A single tryptophan stands out from the helical surface near the C-terminus of FliS, a flagellar export chaperone from Domibacillus. This surface, a mixture of nonpolar, polar and charged side chains, was the site approached by a nanobody of 118 residues.

Target sequence: MNRKQAREMYVQNAIATASPVEMASLLLQESIKCMKKAKVSMEGSNRFEQNLHLKRAQQCIMEIVPFLNEKTKEGQSVSIVYRRINAMLVEANVKSDLVLIDEAERMVSSLYQAWQDSRKPQ

Starting nanobody sequence: QVQLVETGGGLVQPGGSLKLSCAASGSIYGIYKMGWYRQAPGKQRELVATMNLLGLIKSEDSVKGRFTISRDNAKNTVYLQMNSLKPEDTAVYYCNARDDVEGPIDYWGQGTQVTVSS

A model of the two together, with the target as the first chain:
């Protein structure tokens, strides 16, 4: 097992033991990290690493969706945001579009802020 | 770079209802919370209700049970359903959007007048 694989296993183990808020926060942060790596790969014309990092970013985003309460309109509305991000990452990968990755990163960051806001009193 | 467009204000009798809408456009991806504030003549602007991206609602006590905030994330639009309106609800209602990604920034709409009188 190389260092990259060991780090990926560690992140997954931390997520498996975290509270729902901490799990979402870790997945969103990992997705941002993967998007940054994908941008570097894209700038270097490394299609293999670009695809690897974008697929990982998508995985992190979509792992949150099962924990949303989609029986409610609010939960359905929240899951739309996650699906929109996933679609943006798919398109950015196909087109090698740096601007679209930046926009997806901003949306993930606003989701992160909403999770932190939900922890605040009042 | 965020534009907020409010609609739905007007004149209504006591006990009546109105629904306000606020559509966000522009550089909206950093916005994590939207809502409504109001300002009556001679008074300070006060919170009415907010909703974040996850659906968490905060409302002023005087409107609980009468006003319902909702959000359509596909349209980047927030709504305020106002029922059982009273003369003291008369104010200019402002849409607000909060972006903490680009820094702590509050964006404001132009305001829409709500007048409750017989």
């Amino acid at each position: 097992m190389n260092r990259k694989q060991a780090r990926e296993m560690y992140v997954q183990n931390a997520i498996a033991t975290a509270s729902p808020v901490e799990m979402a926060s870790l997945l969103l942060q990992e997705s941002i990290k993967c998007m940054k790596k994908a941008k570097v790969s894209m700038e270097g014309s490394n299609r293999f690493e670009q695809n690897l990092h974008l697929k990982r970013a998508q995985q992190c985003i979509m792992e949150i969706v099962p924990f949303l309460n989609e029986k409610t309109k609010e939960g359905q509305s929240v899951s739309i945001v996650y699906r929109r991000i996933n679609a943006m990452l798919v398109e950015a990968n196909v087109k090698s579009d740096l601007v679209l990755i930046d926009e997806a990163e901003r949306m993930v960051s606003s989701l992160y802020q909403a999770w932190q806001d939900s922890r605040k009193p009042q | 770079q965020v534009q907020l467009v409010e609609t739905g204000g007007g004149l209504v009798q006591p006990g009546g209802s109105l629904k306000l809408s606020c559509a966000a456009s522009g550089s909206i991806y950093g916005i994590y919370k939207m809502g409504w504030y109001r300002q009556a003549p001679g008074k300070q602007r006060e919170l009415v209700a907010t909703m974040n991206l996850l659906g968490l609602i905060k409302s002023e006590d005087s409107v609980k049970g009468r006003f319902t905030i909702s959000r359509d994330n596909a349209k980047n639009t927030v709504y305020l359903q106002m029922n059982s309106l009273k003369p003291e609800d008369t104010a200019v209602y402002y849409c607000n959007a909060r972006d903490d990604v680009e820094g702590p920034i509050d964006y404001w709409g132009q305001g829409t007048q709500v007048t409750v009188s017989s």

All structures and all changes in binding described here came from computation, and none was measured. Residues are numbered sequentially along each chain, without an antibody numbering scheme.

In the starting model, the nanobody's CDR1 placed Tyr29 against target Glu103, Arg106 and Met107, while Tyr32 and Lys33 reached target Asp117. In CDR2, Asn52, Leu53 and Leu54 covered target Ser110, Leu111, Ala114 and Trp115. Glu102 of CDR3 paired with target Arg106, and framework Asn73 met target Ser77, Val81 and Arg84. Every mutation below was made in the nanobody, on the best design so far.

## Design 1: Position 54

The mutation p.Leu54Thr was predicted to be beneficial. In CDR2, threonine lay against target Ala114 and Trp115, just as leucine had. Around it, nanobody Leu56 moved from target Ser118 to Asp117, and the backbone of framework Arg71 gained a hydrogen bond to target Ser77. Nanobody Tyr32 and Lys33 both lost hold of target Asp117, the lysine giving up a salt bridge.

Threonine is shorter than leucine but still offers a methyl group for packing, so it may have let the loop settle differently without abandoning the tryptophan. This became the best design so far.

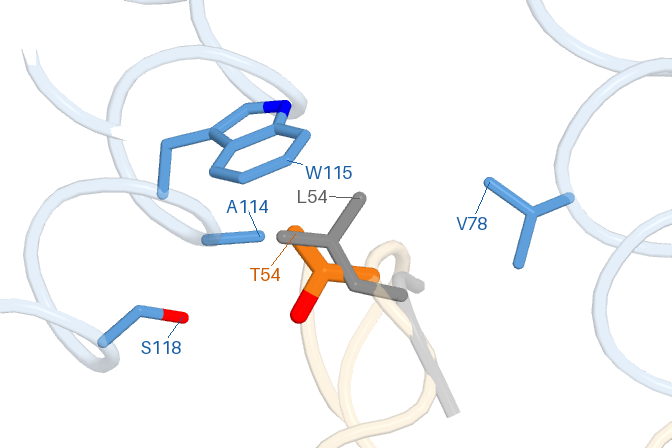
The p.Leu54Thr site beside target Val78, Ala114, Trp115 and Ser118, with the old side chain in gray, the new one in orange and target residues in blue. These views use one predicted model apiece and draw its polar contacts as dashes; the text goes by what most predictions agree on, which may be fewer bonds.

## Design 2: Position 29

With p.Tyr29His, predicted affinity was essentially unchanged. Tyrosine in CDR1 had rested on target Glu103 and Met107. Histidine formed a hydrogen bond to Glu103, lay against target Arg106 and Met107, and preserved the backbone hydrogen bond to target Ser110. A smaller, polar ring apparently served as well as the original, and Tyr29 was retained.

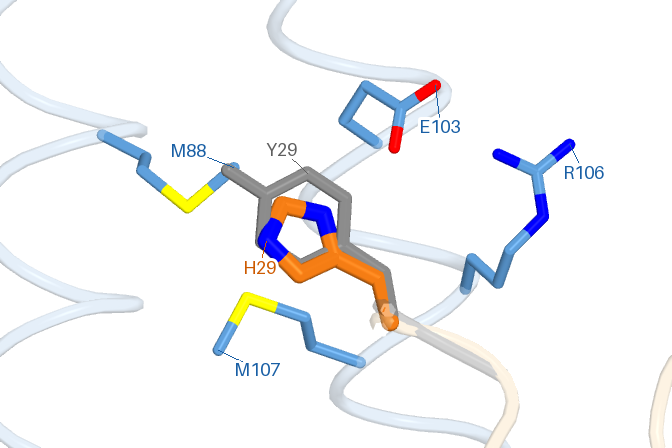
The p.Tyr29His substitution with target Met88, Glu103, Arg106 and Met107.

## Design 3: Positions 29 and 101

The pair p.Tyr29Phe + p.Val101Leu was predicted to be strongly deleterious. Nanobody Tyr29 had contacted target Glu103, Met107 and Ser110, and Val101 in CDR3 had rested on target Ser109 and Ser110. The variant could not be placed reliably on the target, so its contacts were unknown. One mutation removed a hydroxyl and the other added bulk next to small serines, but this design could not separate their effects. Neither was kept.

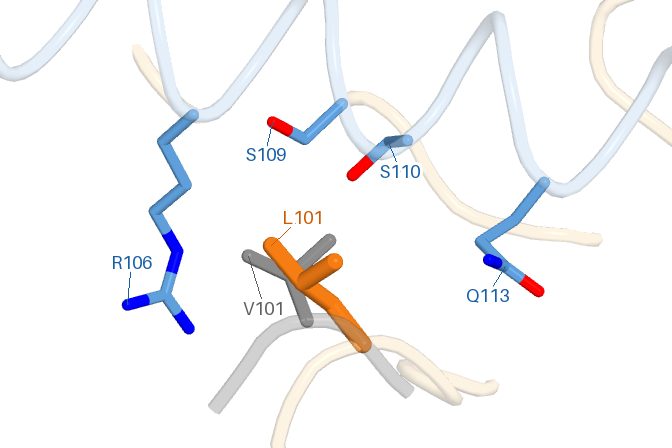
The p.Val101Leu substitution with target Arg106, Ser109, Ser110 and Gln113.

## Design 4: Position 29

On its own, p.Tyr29Phe made the modelled interaction much weaker. Again no dependable binding arrangement emerged. This mutation was therefore sufficient for a loss like that in design 3, leaving the effect of nanobody Leu101 unresolved.

Phenylalanine lacks only the hydroxyl of tyrosine, yet that group had made no identified hydrogen bond to the target. The earlier contacts did not explain so large a change, and tyrosine stayed.

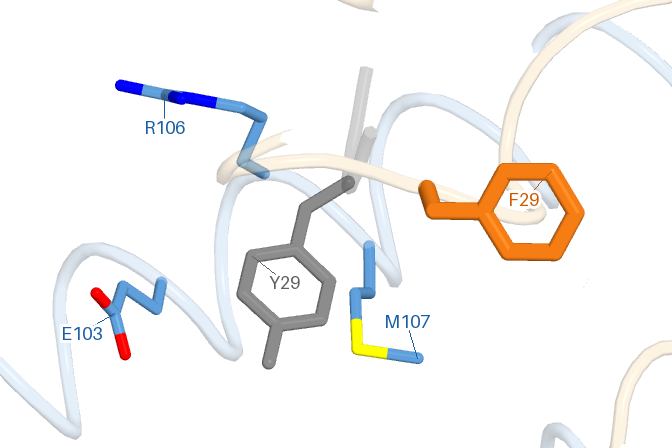
The p.Tyr29Phe variant laid onto the earlier design's pose, beside target Glu103, Arg106 and Met107.

## Design 5: Positions 30 and 56

Predicted affinity was far lower for p.Gly30Ser + p.Leu56Ser. The backbone of nanobody Gly30 had formed a hydrogen bond to target Ser110, whereas serine found no consistent partner. At position 56, leucine's packing on target Asp117 gave way to glancing contact with target Ser118 and Gln122. Nanobody Tyr29 also lost its backbone bond to Ser110, and Tyr32 left target Gln113 and Ala114.

Glycine permits backbone shapes that other residues resist, so its replacement may have disturbed CDR1. The loss of leucine's bulk could also have contributed. Both mutations were discarded.

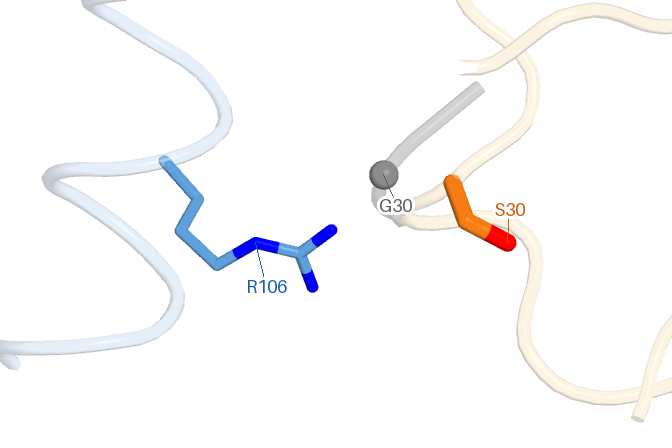
The p.Gly30Ser site near target Arg106, with the old binder laid onto the new pose.

## Design 6: Positions 55 and 102

Combining p.Gly55Ala + p.Glu102Asp made the modelled interaction stronger. Nanobody Gly55 had only grazed target Val78, while alanine packed against target Glu74. In CDR3, aspartate maintained the salt bridge that glutamate had made with target Arg106.

The added methyl group may have filled a small gap, and the shorter acidic side chain may have had less flexibility to lose on pairing. Neither explanation was tested alone. Both mutations entered the best design so far.

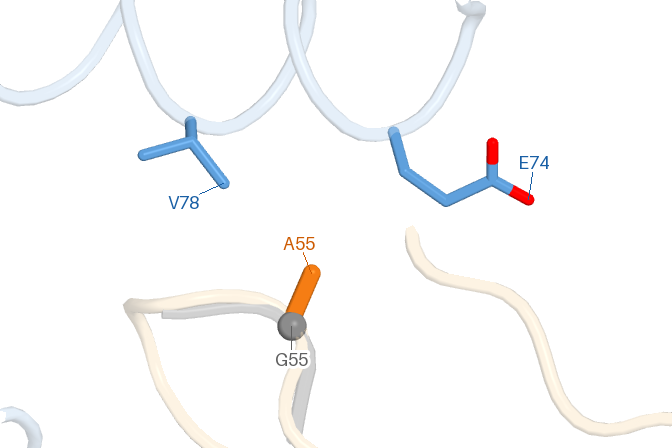
The p.Gly55Ala substitution with target Glu74 and Val78.

## Design 7: Position 32

Predicted affinity rose with p.Tyr32Asn. The CDR1 tyrosine had spread across target Ser110, Gln113 and Ala114. Asparagine kept the contact with Ala114 and formed a hydrogen bond to target Asp117. Elsewhere, nanobody Tyr29 gained a backbone-to-backbone hydrogen bond with target Met107, and framework Asn76 bonded to target Arg84.

An amide is a good donor to a carboxylate, and removing the large ring may also have allowed CDR1 to sit closer to the helix. Asn32 was carried forward with Thr54, Ala55 and Asp102.

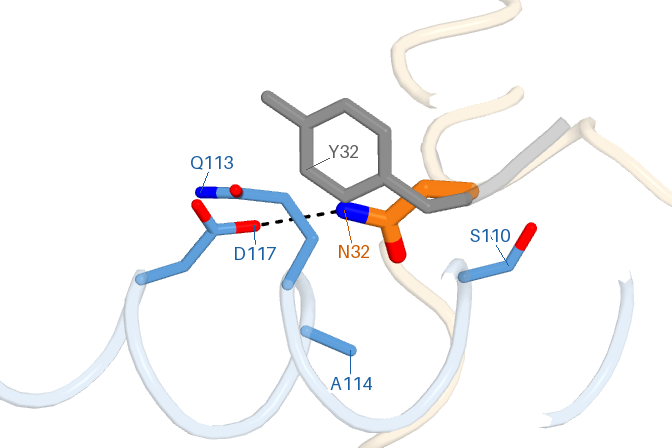
The p.Tyr32Asn substitution with target Ser110, Gln113, Ala114 and Asp117.

## Design 8: Position 100

The mutation p.Asp100Gln was predicted to be neutral. Aspartate in CDR3 had packed against target Gln113, which the longer glutamine only brushed, and nanobody Tyr29 lost its backbone bond to target Met107. The indifference to these changes suggested that a negative charge at position 100 was not essential. Asp100 remained.

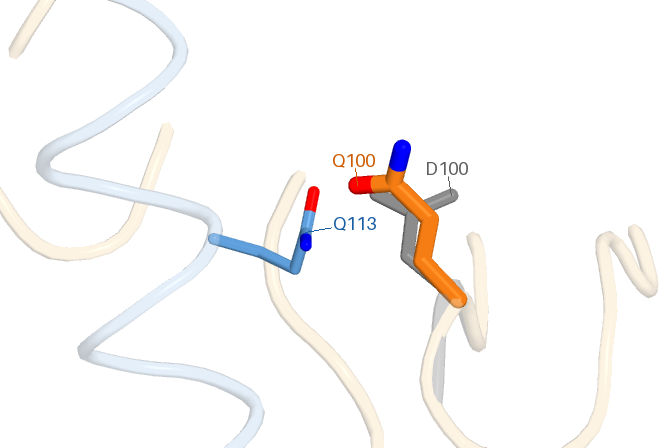
The p.Asp100Gln substitution beside target Gln113.

## Design 9: Positions 29 and 54

For p.Tyr29Met + p.Thr54Asp, the modelled interaction became much weaker. Nanobody Tyr29 had by now been packing on target Met88, Glu103 and Met107, and Thr54 on target Ala114 and Trp115. The variant yielded no trustworthy complex.

Pressing a carboxylate against nonpolar side chains costs it water, which made nanobody Asp54 a plausible cause. A contribution from the methionine could not be excluded, and neither mutation was adopted.

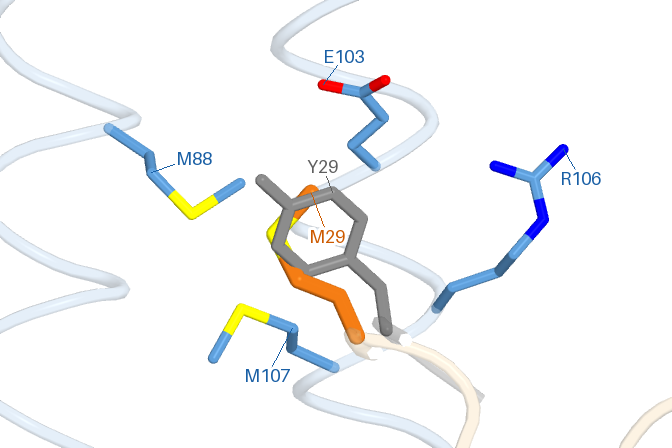
The p.Tyr29Met site with target Met88, Glu103, Arg106 and Met107, the variant being laid onto the earlier design's pose.

## Design 10: Positions 31 and 52

The combination p.Ile31Asn + p.Asn52Met was predicted to be highly deleterious. Nanobody Ile31 had made only marginal contact with target Ser110. Asn52, in contrast, had packed on target Ala114 and formed hydrogen bonds to its backbone and to target Asp117.

The variant's position on the target was too uncertain to interpret. Methionine cannot reproduce the bonding of an amide, although replacing isoleucine might also have unsettled CDR1. The pair was dropped.

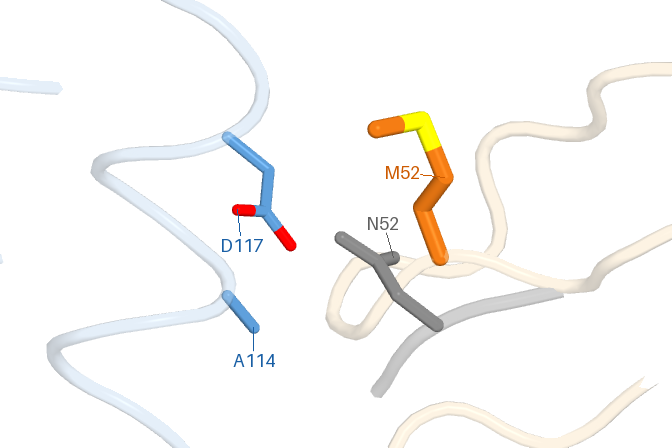
The p.Asn52Met site with target Ala114 and Asp117, the variant being laid onto the earlier design's pose.

## Design 11: Positions 29 and 54

Together, p.Tyr29Phe + p.Thr54Leu left predicted affinity about the same. Phenylalanine preserved tyrosine's packing on target Met88, Glu103 and Met107, added target Arg106, and kept the backbone bonds to Met107 and target Ser110. Leucine covered target Ala114 and Trp115 as threonine had, although nanobody Asn52 no longer packed on Ala114.

Phenylalanine had been strongly deleterious in the prediction for design 4, and leucine had been the less favored residue in design 1. Their effects apparently depended on the surrounding sequence, and the tyrosine hydroxyl was not a general requirement. The best design so far was unchanged.

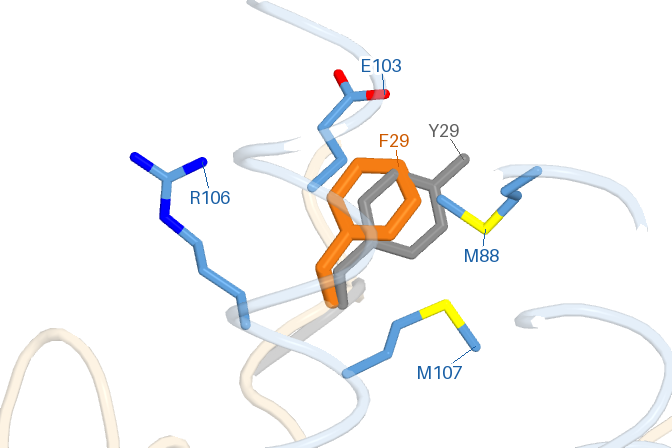
The p.Tyr29Phe substitution with target Met88, Glu103, Arg106 and Met107.

## Design 12: Position 52

The single mutation p.Asn52Val lowered predicted affinity sharply. No credible placement of the nanobody was obtained. Valine is close to asparagine in size, but its side chain cannot donate hydrogen bonds to target Asp117 or the backbone of target Ala114. Consistent with design 10, this suggested that the amide itself mattered, and Asn52 was retained.

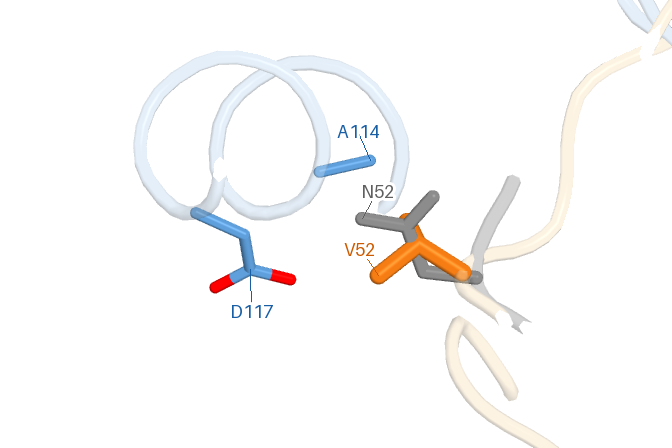
The p.Asn52Val variant laid onto the earlier design's pose, beside target Ala114 and Asp117.

## Design 13: Positions 31 and 55

Introducing p.Ile31Phe + p.Ala55Pro greatly weakened the modelled interaction. Phenylalanine made no lasting target contact where isoleucine had skimmed target Ser110. Proline kept alanine's contact with target Glu74 and added target Val78.

Larger changes appeared elsewhere. Nanobody Tyr29 shifted from target Glu103 toward Val81 and Arg84, losing its backbone bonds to target Met107 and Ser110, while nanobody Asp100 came near the like charge of target Asp117. Either the bulky ring or the rigid proline could have displaced the loops. Neither was kept.

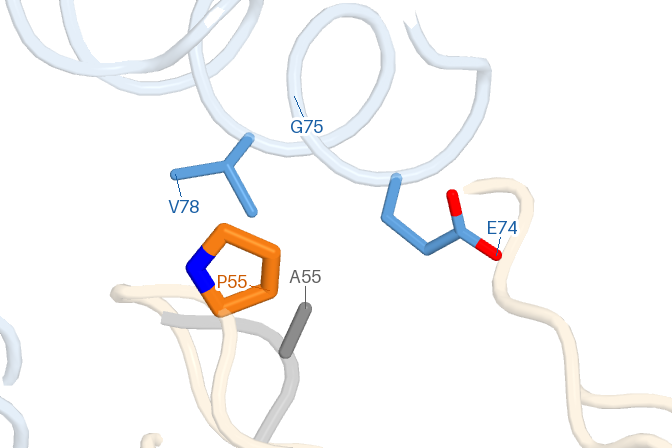
The p.Ala55Pro substitution with target Glu74, Gly75 and Val78.

## Design 14: Position 53

Predicted affinity was lower with p.Leu53Val. The CDR2 leucine had lain against target Ser110 and Leu111, whereas valine contacted Leu111 and target Val81. Hydrogen bonds from the nanobody Tyr29 backbone to Ser110 and from Asn76 to target Arg84 disappeared, as did the packing of nanobody Asp100 on target Gln113.

Valine is also nonpolar, but it is shorter and branches nearer the backbone. That shape probably seated the nanobody less well, and Leu53 stayed.

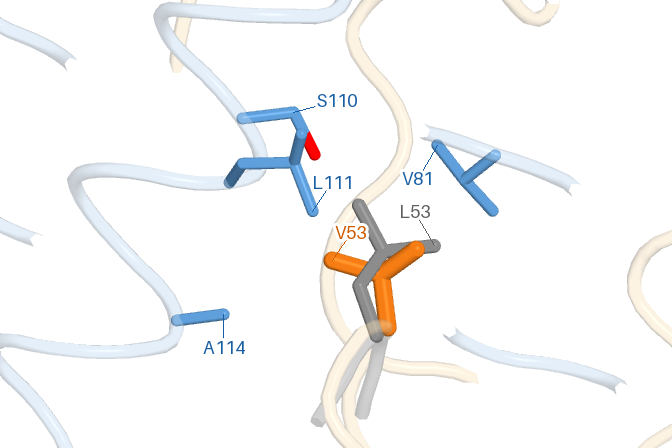
The p.Leu53Val substitution with target Val81, Ser110, Leu111 and Ala114.

## Design 15: Position 29

The mutation p.Tyr29Ser had little effect on the modelled interaction. Serine gave up the ring's packing on target Met88, Glu103 and Met107 and formed a hydrogen bond to target Arg106. The backbone bonds to Met107 and target Ser110 survived. In this background, the main chain at position 29 seemed to matter more than side-chain size. Serine was not adopted.

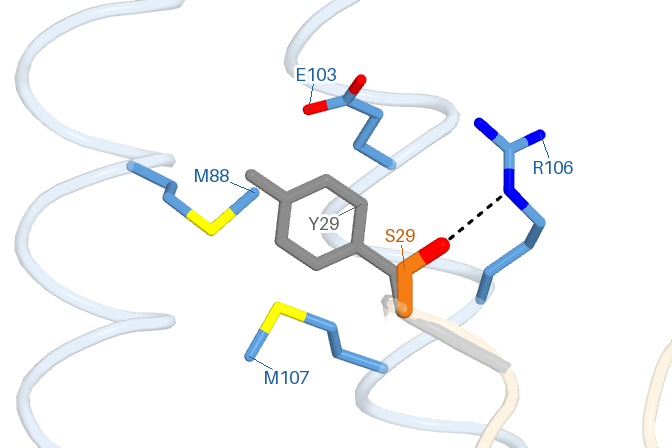
The p.Tyr29Ser substitution with target Met88, Glu103, Arg106 and Met107.

## Design 16: Position 29

A neutral result was predicted for p.Tyr29Arg. Arginine lay along target Met88, Arg106 and Met107 and turned tyrosine's packing on target Glu103 into a salt bridge. The backbone bond to target Ser110 persisted, but the one to Met107 was lost, along with the bond from nanobody Asn76 to target Arg84. These losses, or the nearby positive charge of Arg106, may have offset the new ion pair. Tyrosine was kept.

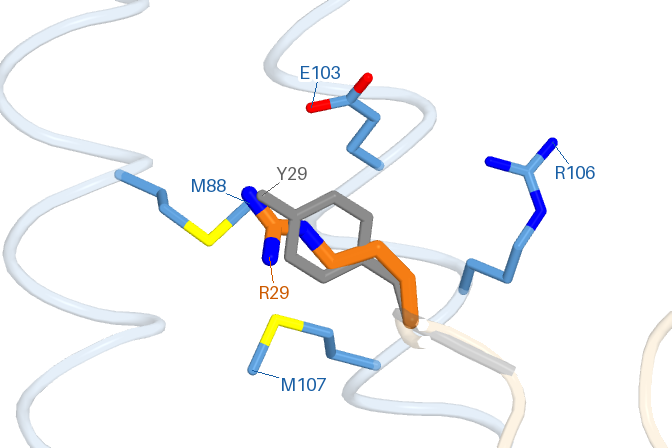
The p.Tyr29Arg substitution with target Met88, Glu103, Arg106 and Met107.

## Design 17: Positions 53 and 56

With p.Leu53Ile + p.Leu56Phe, predicted affinity fell steeply. Isoleucine kept target Leu111 but exchanged target Ser110 for Val81, as valine had. Phenylalanine rested on target Ser118 instead of leucine's partner, Asp117. Nanobody Asn52 lost its hydrogen bond to Asp117, Asn76 its bond to target Arg84, and Asp100 its contact with target Gln113.

The resemblance to design 14 suggested that branching near the backbone suited position 53 poorly. The ring at position 56 may have added to the loss, but it was not tested separately. Both leucines remained.

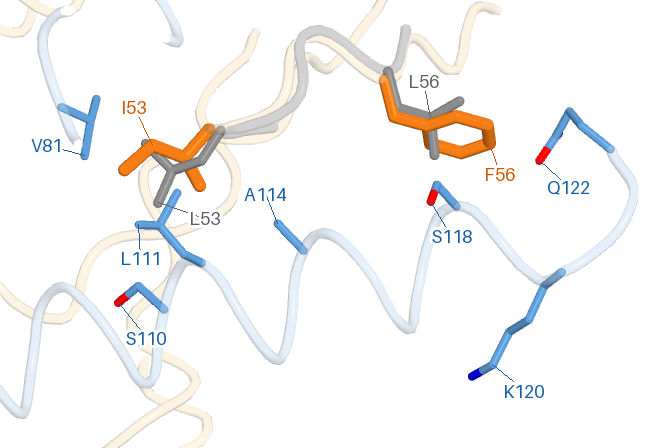
The p.Leu53Ile + p.Leu56Phe substitutions with target Val81, Ser110, Leu111, Ala114, Ser118, Lys120 and Gln122.

## Design 18: Position 29

After p.Tyr29Val, the modelled interaction was about as strong as before. Valine packed on target Arg106 and Met107, without tyrosine's contacts to target Met88 and Glu103 or its backbone bond to Met107. The backbone bond to target Ser110 remained, as it had in every neutral variant at this position. Valine was not carried forward.

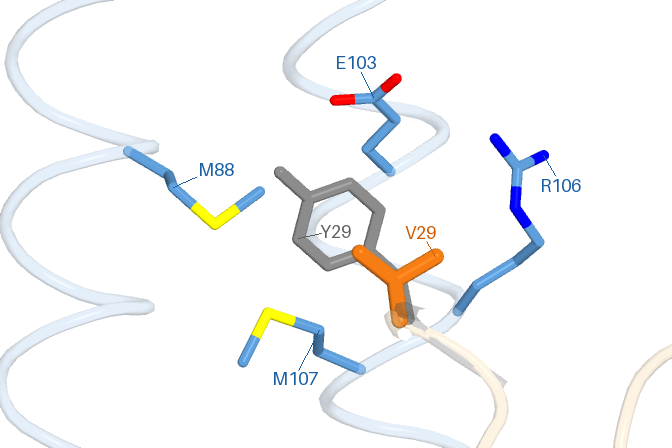
The p.Tyr29Val substitution with target Met88, Glu103, Arg106 and Met107.

## What the target favored

The best design overall was design 7, carrying p.Tyr32Asn + p.Leu54Thr + p.Gly55Ala + p.Glu102Asp. Its interface was modelled with confidence, and its predicted affinity was far higher than that of the starting nanobody.

Final nanobody sequence: QVQLVETGGGLVQPGGSLKLSCAASGSIYGINKMGWYRQAPGKQRELVATMNLTALIKSEDSVKGRFTISRDNAKNTVYLQMNSLKPEDTAVYYCNARDDVDGPIDYWGQGTQVTVSS

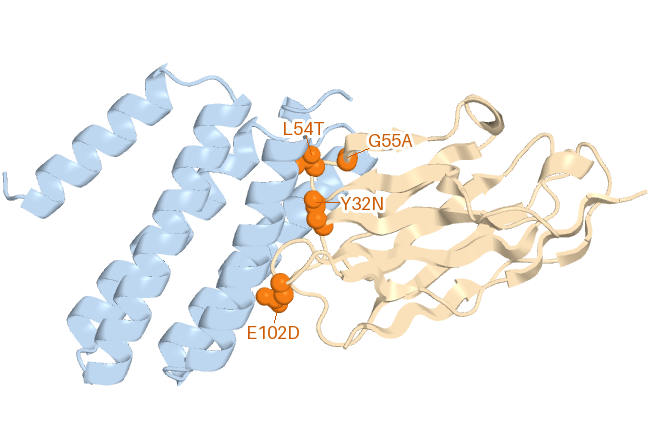
The whole final complex, with the target in pale blue, the nanobody in pale orange and the side chains that differ from the start as orange spheres.

The predictions favored compact side chains along the target helix running from Glu103 to Asp117. Asparagines at nanobody positions 32 and 52 supplied hydrogen bonds to target Asp117, leucine at 53 fitted target Ser110 and Leu111, and threonine at 54 met target Ala114 and Trp115. Alanine at 55, against target Glu74, and aspartate at 102, paired with target Arg106, were favored as a pair. Framework residues 71, 73, 74 and 76 extended the interface across target Ser77, Ile80, Val81 and Arg84, but were never varied.

In CDR1, the predictions favored keeping the backbone of residues 29 and 30 bonded to target Ser110. The side chain at 29 could be small, aromatic or positively charged, although no replacement improved on tyrosine and phenylalanine depended on context. The clearest things to avoid were a nonpolar residue at 52 and branching near the backbone at 53. Aspartate at 54, proline at 55 and replacements of nanobody Gly30, Ile31 or Leu56 also called for caution, though each appeared only within a pair predicted to be deleterious.